# Fitting a nanobody to the loops of a Blautia luti leucine-rich repeat protein

The chemical problem at this site is a mixed surface. The loops of this leucine-rich repeat protein from Blautia luti place isoleucine and valine side chains among lysines, an arginine, asparagines and threonines. A binder has to cover the nonpolar parts while leaving each charged or polar group either a partner or access to water.

Target sequence: MSLRTVTIGKNVTIIGTNAFYGCKKLSKVNGANNVVKIGNSSFTNCGSLSSITVSETVRIIGKQAFYNCKNFKTITIKTSALSTKTIGSNAFTGTYKKPTIKVPAKQMKTYKKLFGLKGMSSKAIYKK

Starting nanobody (VHH): QVQLQESGGGLVQPGGSLRLSCTASESLSSFVIMGWYRQISGKERELVARIWIKYGGTDYSDSVKGRFTITRDNTKNTVYLQMNSLKRGDTAVYYCNALRLRELDLDNIWGQGTQVTVSS

Folding the sequences together gives this model.
Amino acid sequence: MSLRTVTIGKNVTIIGTNAFYGCKKLSKVNGANNVVKIGNSSFTNCGSLSSITVSETVRIIGKQAFYNCKNFKTITIKTSALSTKTIGSNAFTGTYKKPTIKVPAKQMKTYKKLFGLKGMSSKAIYKK
Amino acid sequence: QVQLQESGGGLVQPGGSLRLSCTASESLSSFVIMGWYRQISGKERELVARIWIKYGGTDYSDSVKGRFTITRDNTKNTVYLQMNSLKRGDTAVYYCNALRLRELDLDNIWGQGTQVTVSS
């Protein structure tokens, strides 16, 4: 649980269930450009994680994936392919109270509703 | 049951070309990624080329960049691997692979493989 930085290899398409569960010192995640699935609880309780980029390739965000990431201030969403069926329950529950969420312009209204249903703070600021 | 049917393998001289085809039993829109892996005798299966179906991006192993090209034809549910400037080291069984999206899970689907032999 002492990891501060992780680099995801280019051949990795799945960040597994619980992969970084409880990694309280993890603050930086690099190299996730080819990820398709962010697994269930994969970043649960990563209290130092302040930002992440969800690449264009991502199709699935698992149940509680970012649960209790209390300092999760900035989230960049590049994928246009998310829906209520591809994000698990409580994926963003317990994140930062007023995070900035960058989303594709075409998905702005859809993602604001979607992420709220999955635990994103109602005070979140959505930008393109 | 989703099936992948490969064709186009065979024997070719060094410097020659082959085109592999992989036809899926359903629309390509069901897949996130399709691509080609190969198994050189005595080695682990390795990525050759892949295409992200929705956004169209491609990725190639370093050993084939500039020589191999992956493309697709959505109307035929088919992905192609054009293999140019073939070398003896390209001799392998080539497998089509597809990553199929289901709600909160992914199905990893493999073809049966097609032999490519580069020999004089």

All complexes here are modeled, and every binding outcome is a prediction drawn from them rather than a measurement. Numbering runs sequentially along each chain and follows no antibody scheme.

In the starting model, binder V32 in CDR1 rests on target V36 and R59. In CDR2, binder R50 hydrogen-bonds to the backbone of target K10, while binder W52 and Y55 gather around target T57. CDR3 brings L101, L104 and L106 against the surface, and its D105 pairs with target K37. Each variant is built on and compared with the baseline, meaning the best design so far.

## W52->N / L106->V

The double mutation W52->N / L106->V is predicted to be harmful. In the baseline, binder W52 lies against target N34 and T57, and binder L106 covers target I14, V36 and I60. Both replacements offer less nonpolar surface, which may weaken that packing. The variant cannot be placed reliably on the target, however, and neither mutation can be blamed alone.

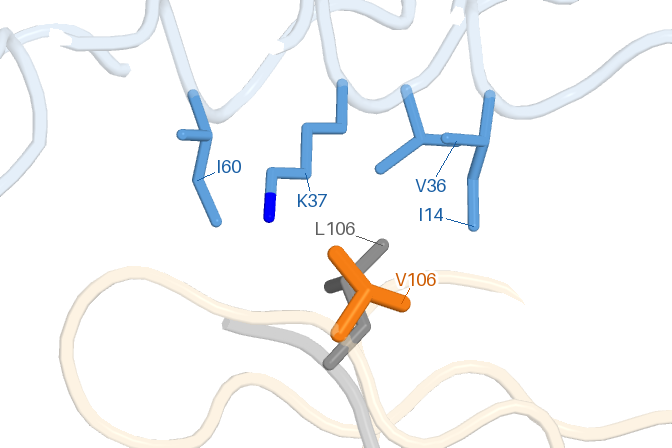
Binder L106->V, with the old side chain in gray, the new one in orange, and target I14, V36, K37 and I60 in blue. In every panel, a dashed line is a polar contact in that particular model; the text goes by what most predictions agree on, which may be fewer bonds.

## D105->E

With D105->E in CDR3, predicted affinity falls. The aspartate forms a salt bridge with target K37, and glutamate keeps the charge but carries it one methylene farther out. The modeled pose is too uncertain to show new contacts, but the result suggests that the position of the carboxylate matters.

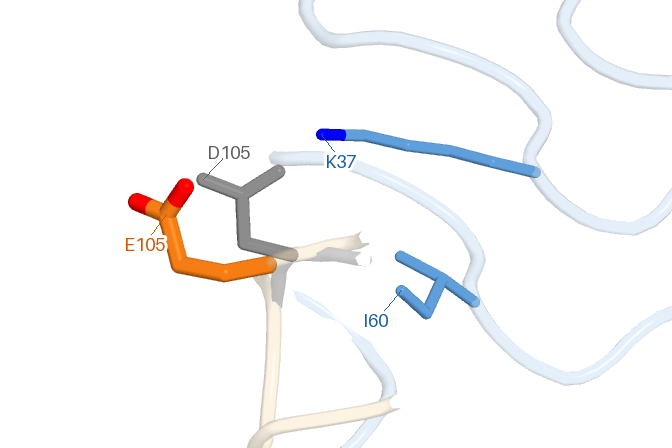
Binder D105->E beside target K37 and I60.

## L104->V

The calculation disfavors L104->V. This CDR3 leucine lies along target T86, I87 and G88, and its backbone hydrogen-bonds to target K37. Valine is shorter and branches at the beta carbon, next to the backbone, so it may lose reach or distort the loop. No dependable pose emerges to settle the question.

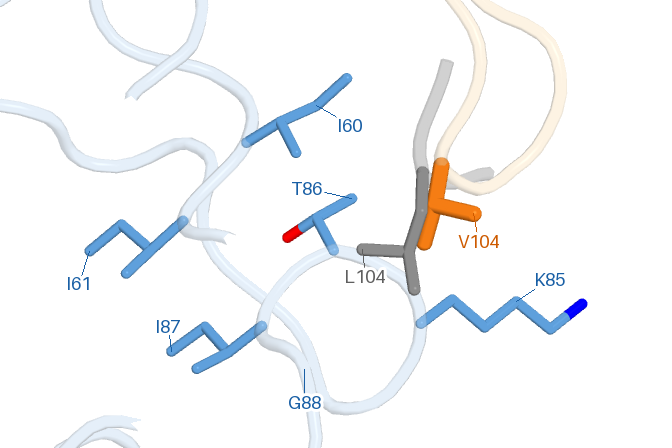
Binder L104->V with target I60, I61 and K85 through G88.

## D105->G

D105->G is inferior by the score. Glycine removes the carboxylate that pairs with target K37 and probably makes CDR3 more flexible, though the variant's placement remains unresolved. Since glutamate also loses, aspartate seems to supply both a suitable charge and a suitable length. The starting design remains the baseline.

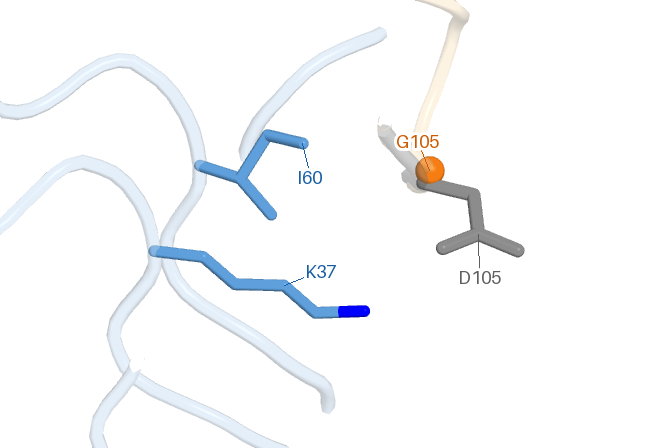
Binder D105->G near target K37 and I60.

## G57->K

Predicted affinity rises with G57->K in CDR2. The glycine makes no lasting contact, whereas the lysine hydrogen-bonds to target N34 and to the backbone of target N33. Elsewhere, binder L104 gains contact with target K63, and binder R50 loses its bond to the target K10 backbone.

Adding lysine against a lysine-rich protein may look odd, but its partners here are neutral, and a long donor side chain plausibly suits their oxygen atoms. The mutation joins the baseline.

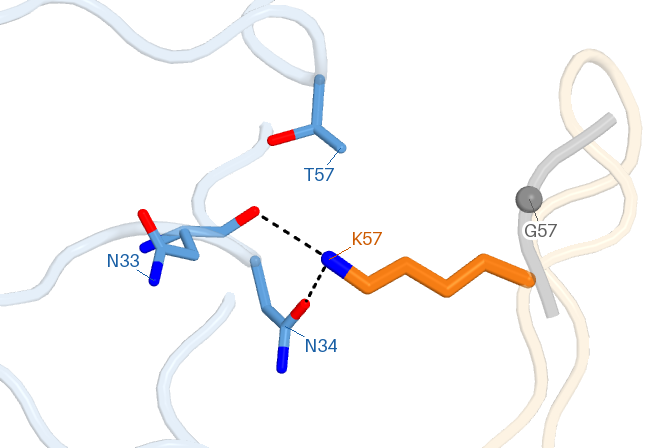
Binder G57->K with target N33, N34 and T57.

## L104->I

L104->I is strongly disfavored by the calculation. The baseline leucine now contacts target K63 as well as T86 through G88, while the isoleucine variant has no trustworthy pose. The two side chains are isomers, so shape is the likely issue. Like valine, isoleucine is beta-branched, which this part of CDR3 may accommodate poorly.

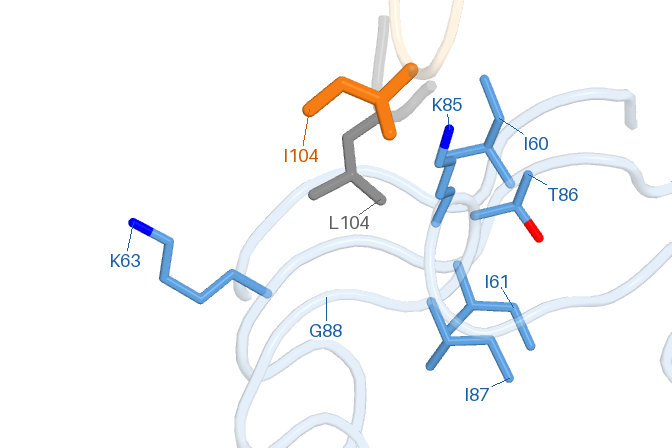
Binder L104->I among target I60, I61, K63 and K85 through G88.

## I33->T / E103->W

Together, I33->T / E103->W lower predicted affinity. In CDR1, binder I33 sits against target V36, and threonine keeps no steady contact. In CDR3, binder E103 only grazes target I60, K85 and T86, while tryptophan settles against K85.

The effects spread. Binder L47 and W52 gain packing on target N11 and V36 respectively, and binder R50 regains its bond to target K10. Meanwhile, binder K57 loses its bond to target N33, and binder L104 loses target K37 and K63. The losses apparently outweigh the gains, but the two mutations cannot be separated, and neither is kept.

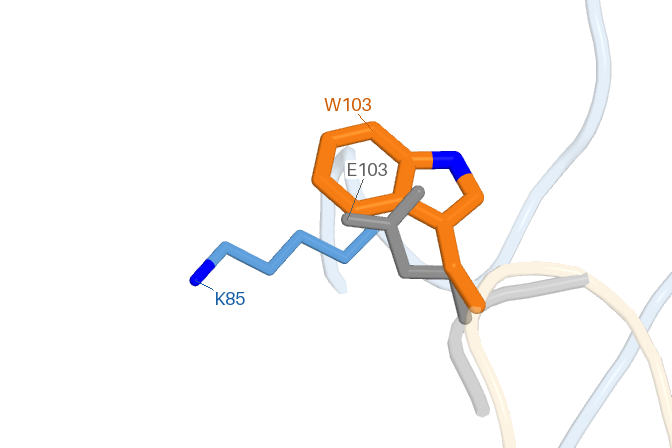
Binder E103->W next to target K85.

## W52->V

Predicted affinity falls sharply with W52->V. The broad indole ring of this CDR2 residue spans target N34 and T57, an area that valine is probably too small to cover. The model cannot position the variant with confidence, so this is an inference, though it agrees with the earlier variant containing W52->N.

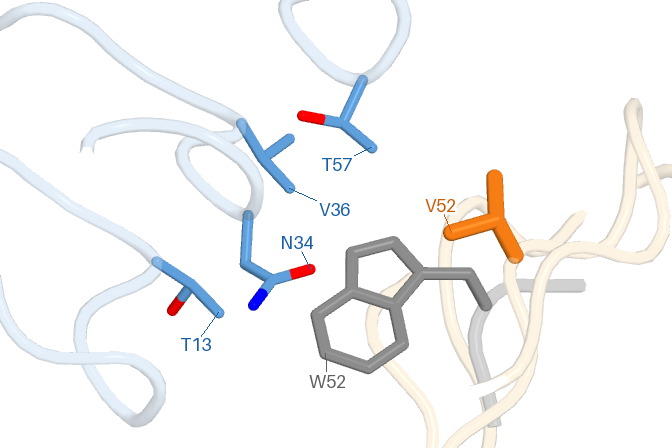
Binder W52->V with target T13, N34, V36 and T57.

## I33->Q

I33->Q is predicted to be harmful. Isoleucine's packing against target V36 gives way to a glancing contact between glutamine and target T13. Binder R50 recovers its bond to the target K10 backbone, but binder L104 loses target K63. Both polar replacements at this CDR1 position give up target V36, which suggests that it wants a nonpolar neighbor.

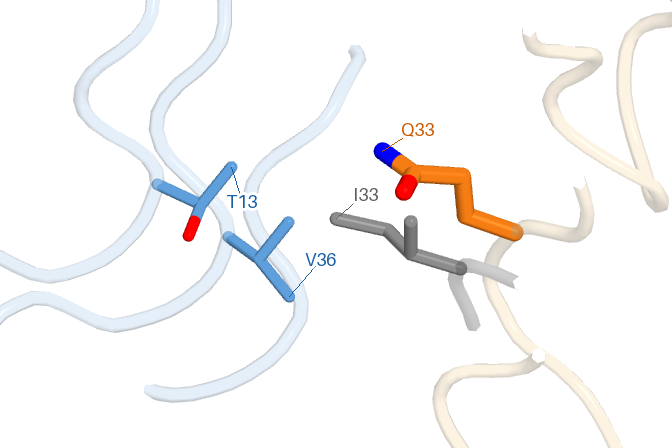
Binder I33->Q beside target T13 and V36.

## L104->G

By the score, L104->G is inferior to the baseline. Leucine's packing and backbone hydrogen bond disappear, and glycine merely brushes target I60 and K85.

The whole pose also shifts. Binder V32 leaves target R59, binder I33 leaves target V36, and binder K57 loses its bond to target N33. In exchange, binder L47 meets target N11 and binder R50 bonds to the target K10 backbone. The leucine therefore seems to help seat the entire nanobody, and it stays.

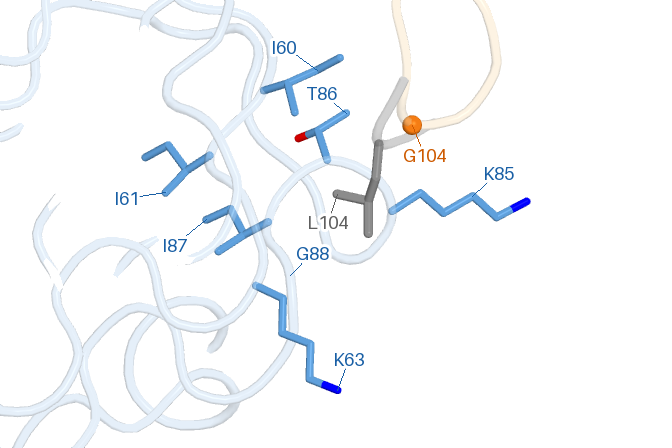
Binder L104->G with target I60, I61, K63 and K85 through G88.

## D59->Y

D59->Y in CDR2 is strongly favored by the calculation. The aspartate has no stable partner on the target, while tyrosine lies against target K10 and N11. Binder R50 also gains packing on target T13, although binder L106 loses target V36.

An aromatic ring can rest along a lysine's methylene chain or an asparagine's flat amide, so the gain plausibly comes from extending the covered surface. The baseline now carries G57->K / D59->Y.

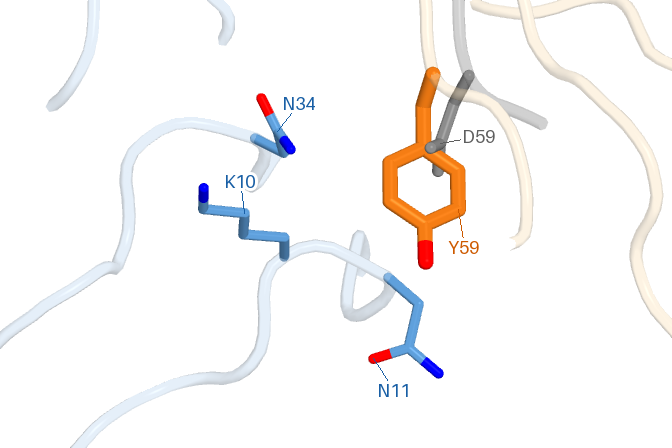
Binder D59->Y with target K10, N11 and N34.

## Y55->E / E103->S

The pair Y55->E / E103->S is predicted to be helpful. In CDR2, binder Y55 only skims target E56, T57 and T79 through A81. Glutamate fits against target E56 and T57 and forms a salt bridge with target R59. In CDR3, serine replaces the loosely engaged binder E103 and hydrogen-bonds to the backbone of target K85. Binder W52 also picks up target T13.

Each mutation trades marginal contact for a specific polar interaction, so either or both could explain the gain. Both enter the baseline.

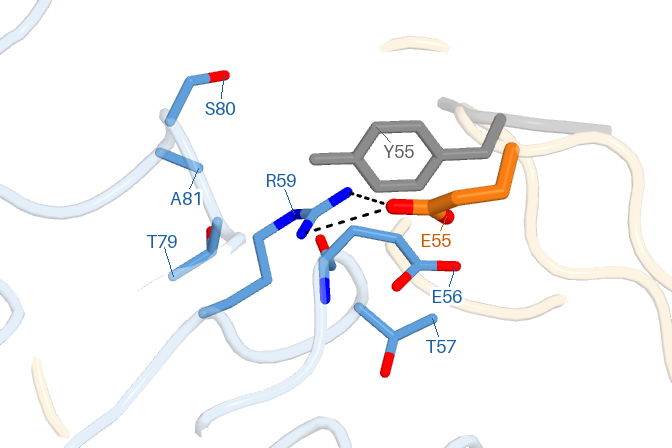
Binder Y55->E with target E56, T57, R59 and T79 through A81.

## L104->F

L104->F is predicted to be harmless, leaving the design about level. Leucine at this stage covers target T86 through G88. Phenylalanine extends that coverage to target T84 and K85 and forms a backbone-to-backbone hydrogen bond with the latter, while binder S103 loses its own bond there. These changes may cancel out.

Phenylalanine, like leucine, is bulky without beta branching, which fits the other results at this position. The baseline keeps leucine.

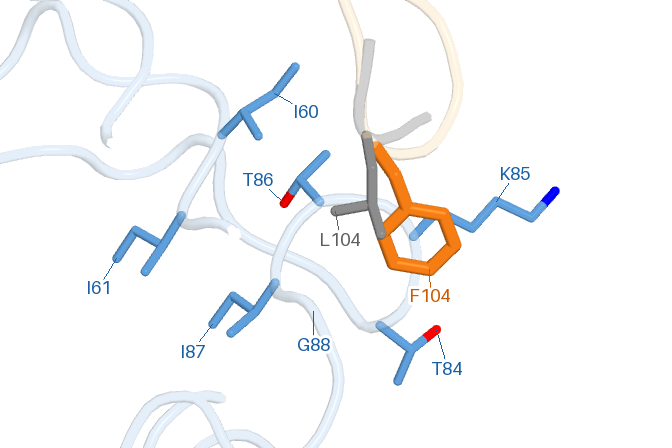
Binder L104->F alongside target I60, I61 and T84 through G88.

## R50->S

R50->S is far inferior by the score. In the current baseline, this CDR2 arginine hydrogen-bonds to the backbone of target N11 and leans on target T13. Serine holds neither contact. Binder I33 and W52 also lose target T13, and binder I33 loses target V36, which binder L106 regains. The arginine appears to organize its neighbors as well as make its own contacts, and it is retained.

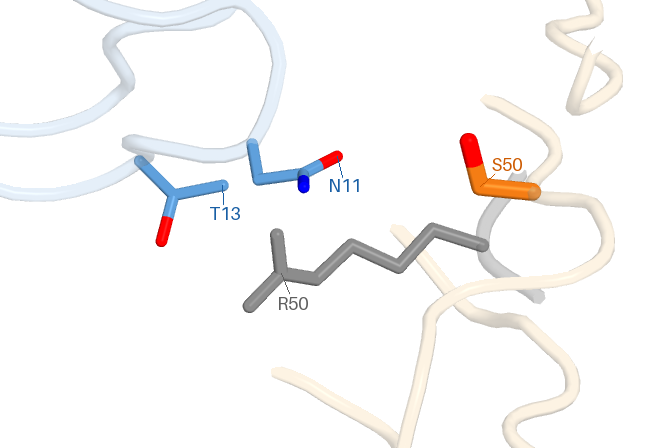
Binder R50->S near target N11 and T13.

## K54->N

Predicted affinity is essentially unchanged by K54->N. This CDR2 lysine makes only faint contact with target R59 and S80, and asparagine has a similarly faint contact with target R59. The position seems peripheral, and the mutation is not carried forward.

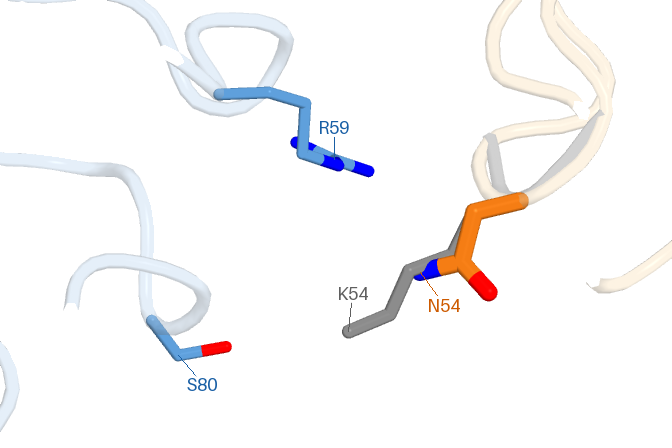
Binder K54->N with target R59 and S80.

## The final design: Y55->E / G57->K / D59->Y / E103->S

The best design carries these four mutations. It is far superior to the start by the score, and its interface is modeled with confidence.

Final sequence: QVQLQESGGGLVQPGGSLRLSCTASESLSSFVIMGWYRQISGKERELVARIWIKEGKTYYSDSVKGRFTITRDNTKNTVYLQMNSLKRGDTAVYYCNALRLRSLDLDNIWGQGTQVTVSS

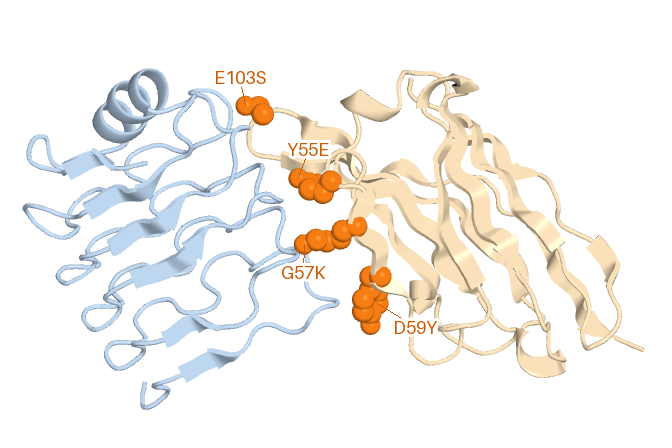
The whole final complex, with the target in pale blue, the binder in pale orange, and the side chains that differ from the start as orange spheres.

## What this target wants from a binder

The predictions favor nonpolar packing from binder V32, I33, L101 and L106 over the region around target I14, V36 and I60. They also favor a broad aromatic ring at binder position 52, and leucine or phenylalanine at binder position 104 against target T86 through G88.

Around that packing, the preferred side chains reach particular partners. Binder R50 and K57 hydrogen-bond to the target backbone at N11 and N33, binder Y59 covers target K10 and N11, and binder D105 pairs with target K37. Binder E55 and S103, favored as a pair, engage target R59 and the K85 backbone.

The calculations argue against shrinking binder R50 or W52, making binder I33 polar, lengthening or removing the acid at binder D105, and placing glycine or a beta-branched residue at binder position 104. Even D105->E and L104->I are disfavored, so check reach and branching before treating any swap here as conservative.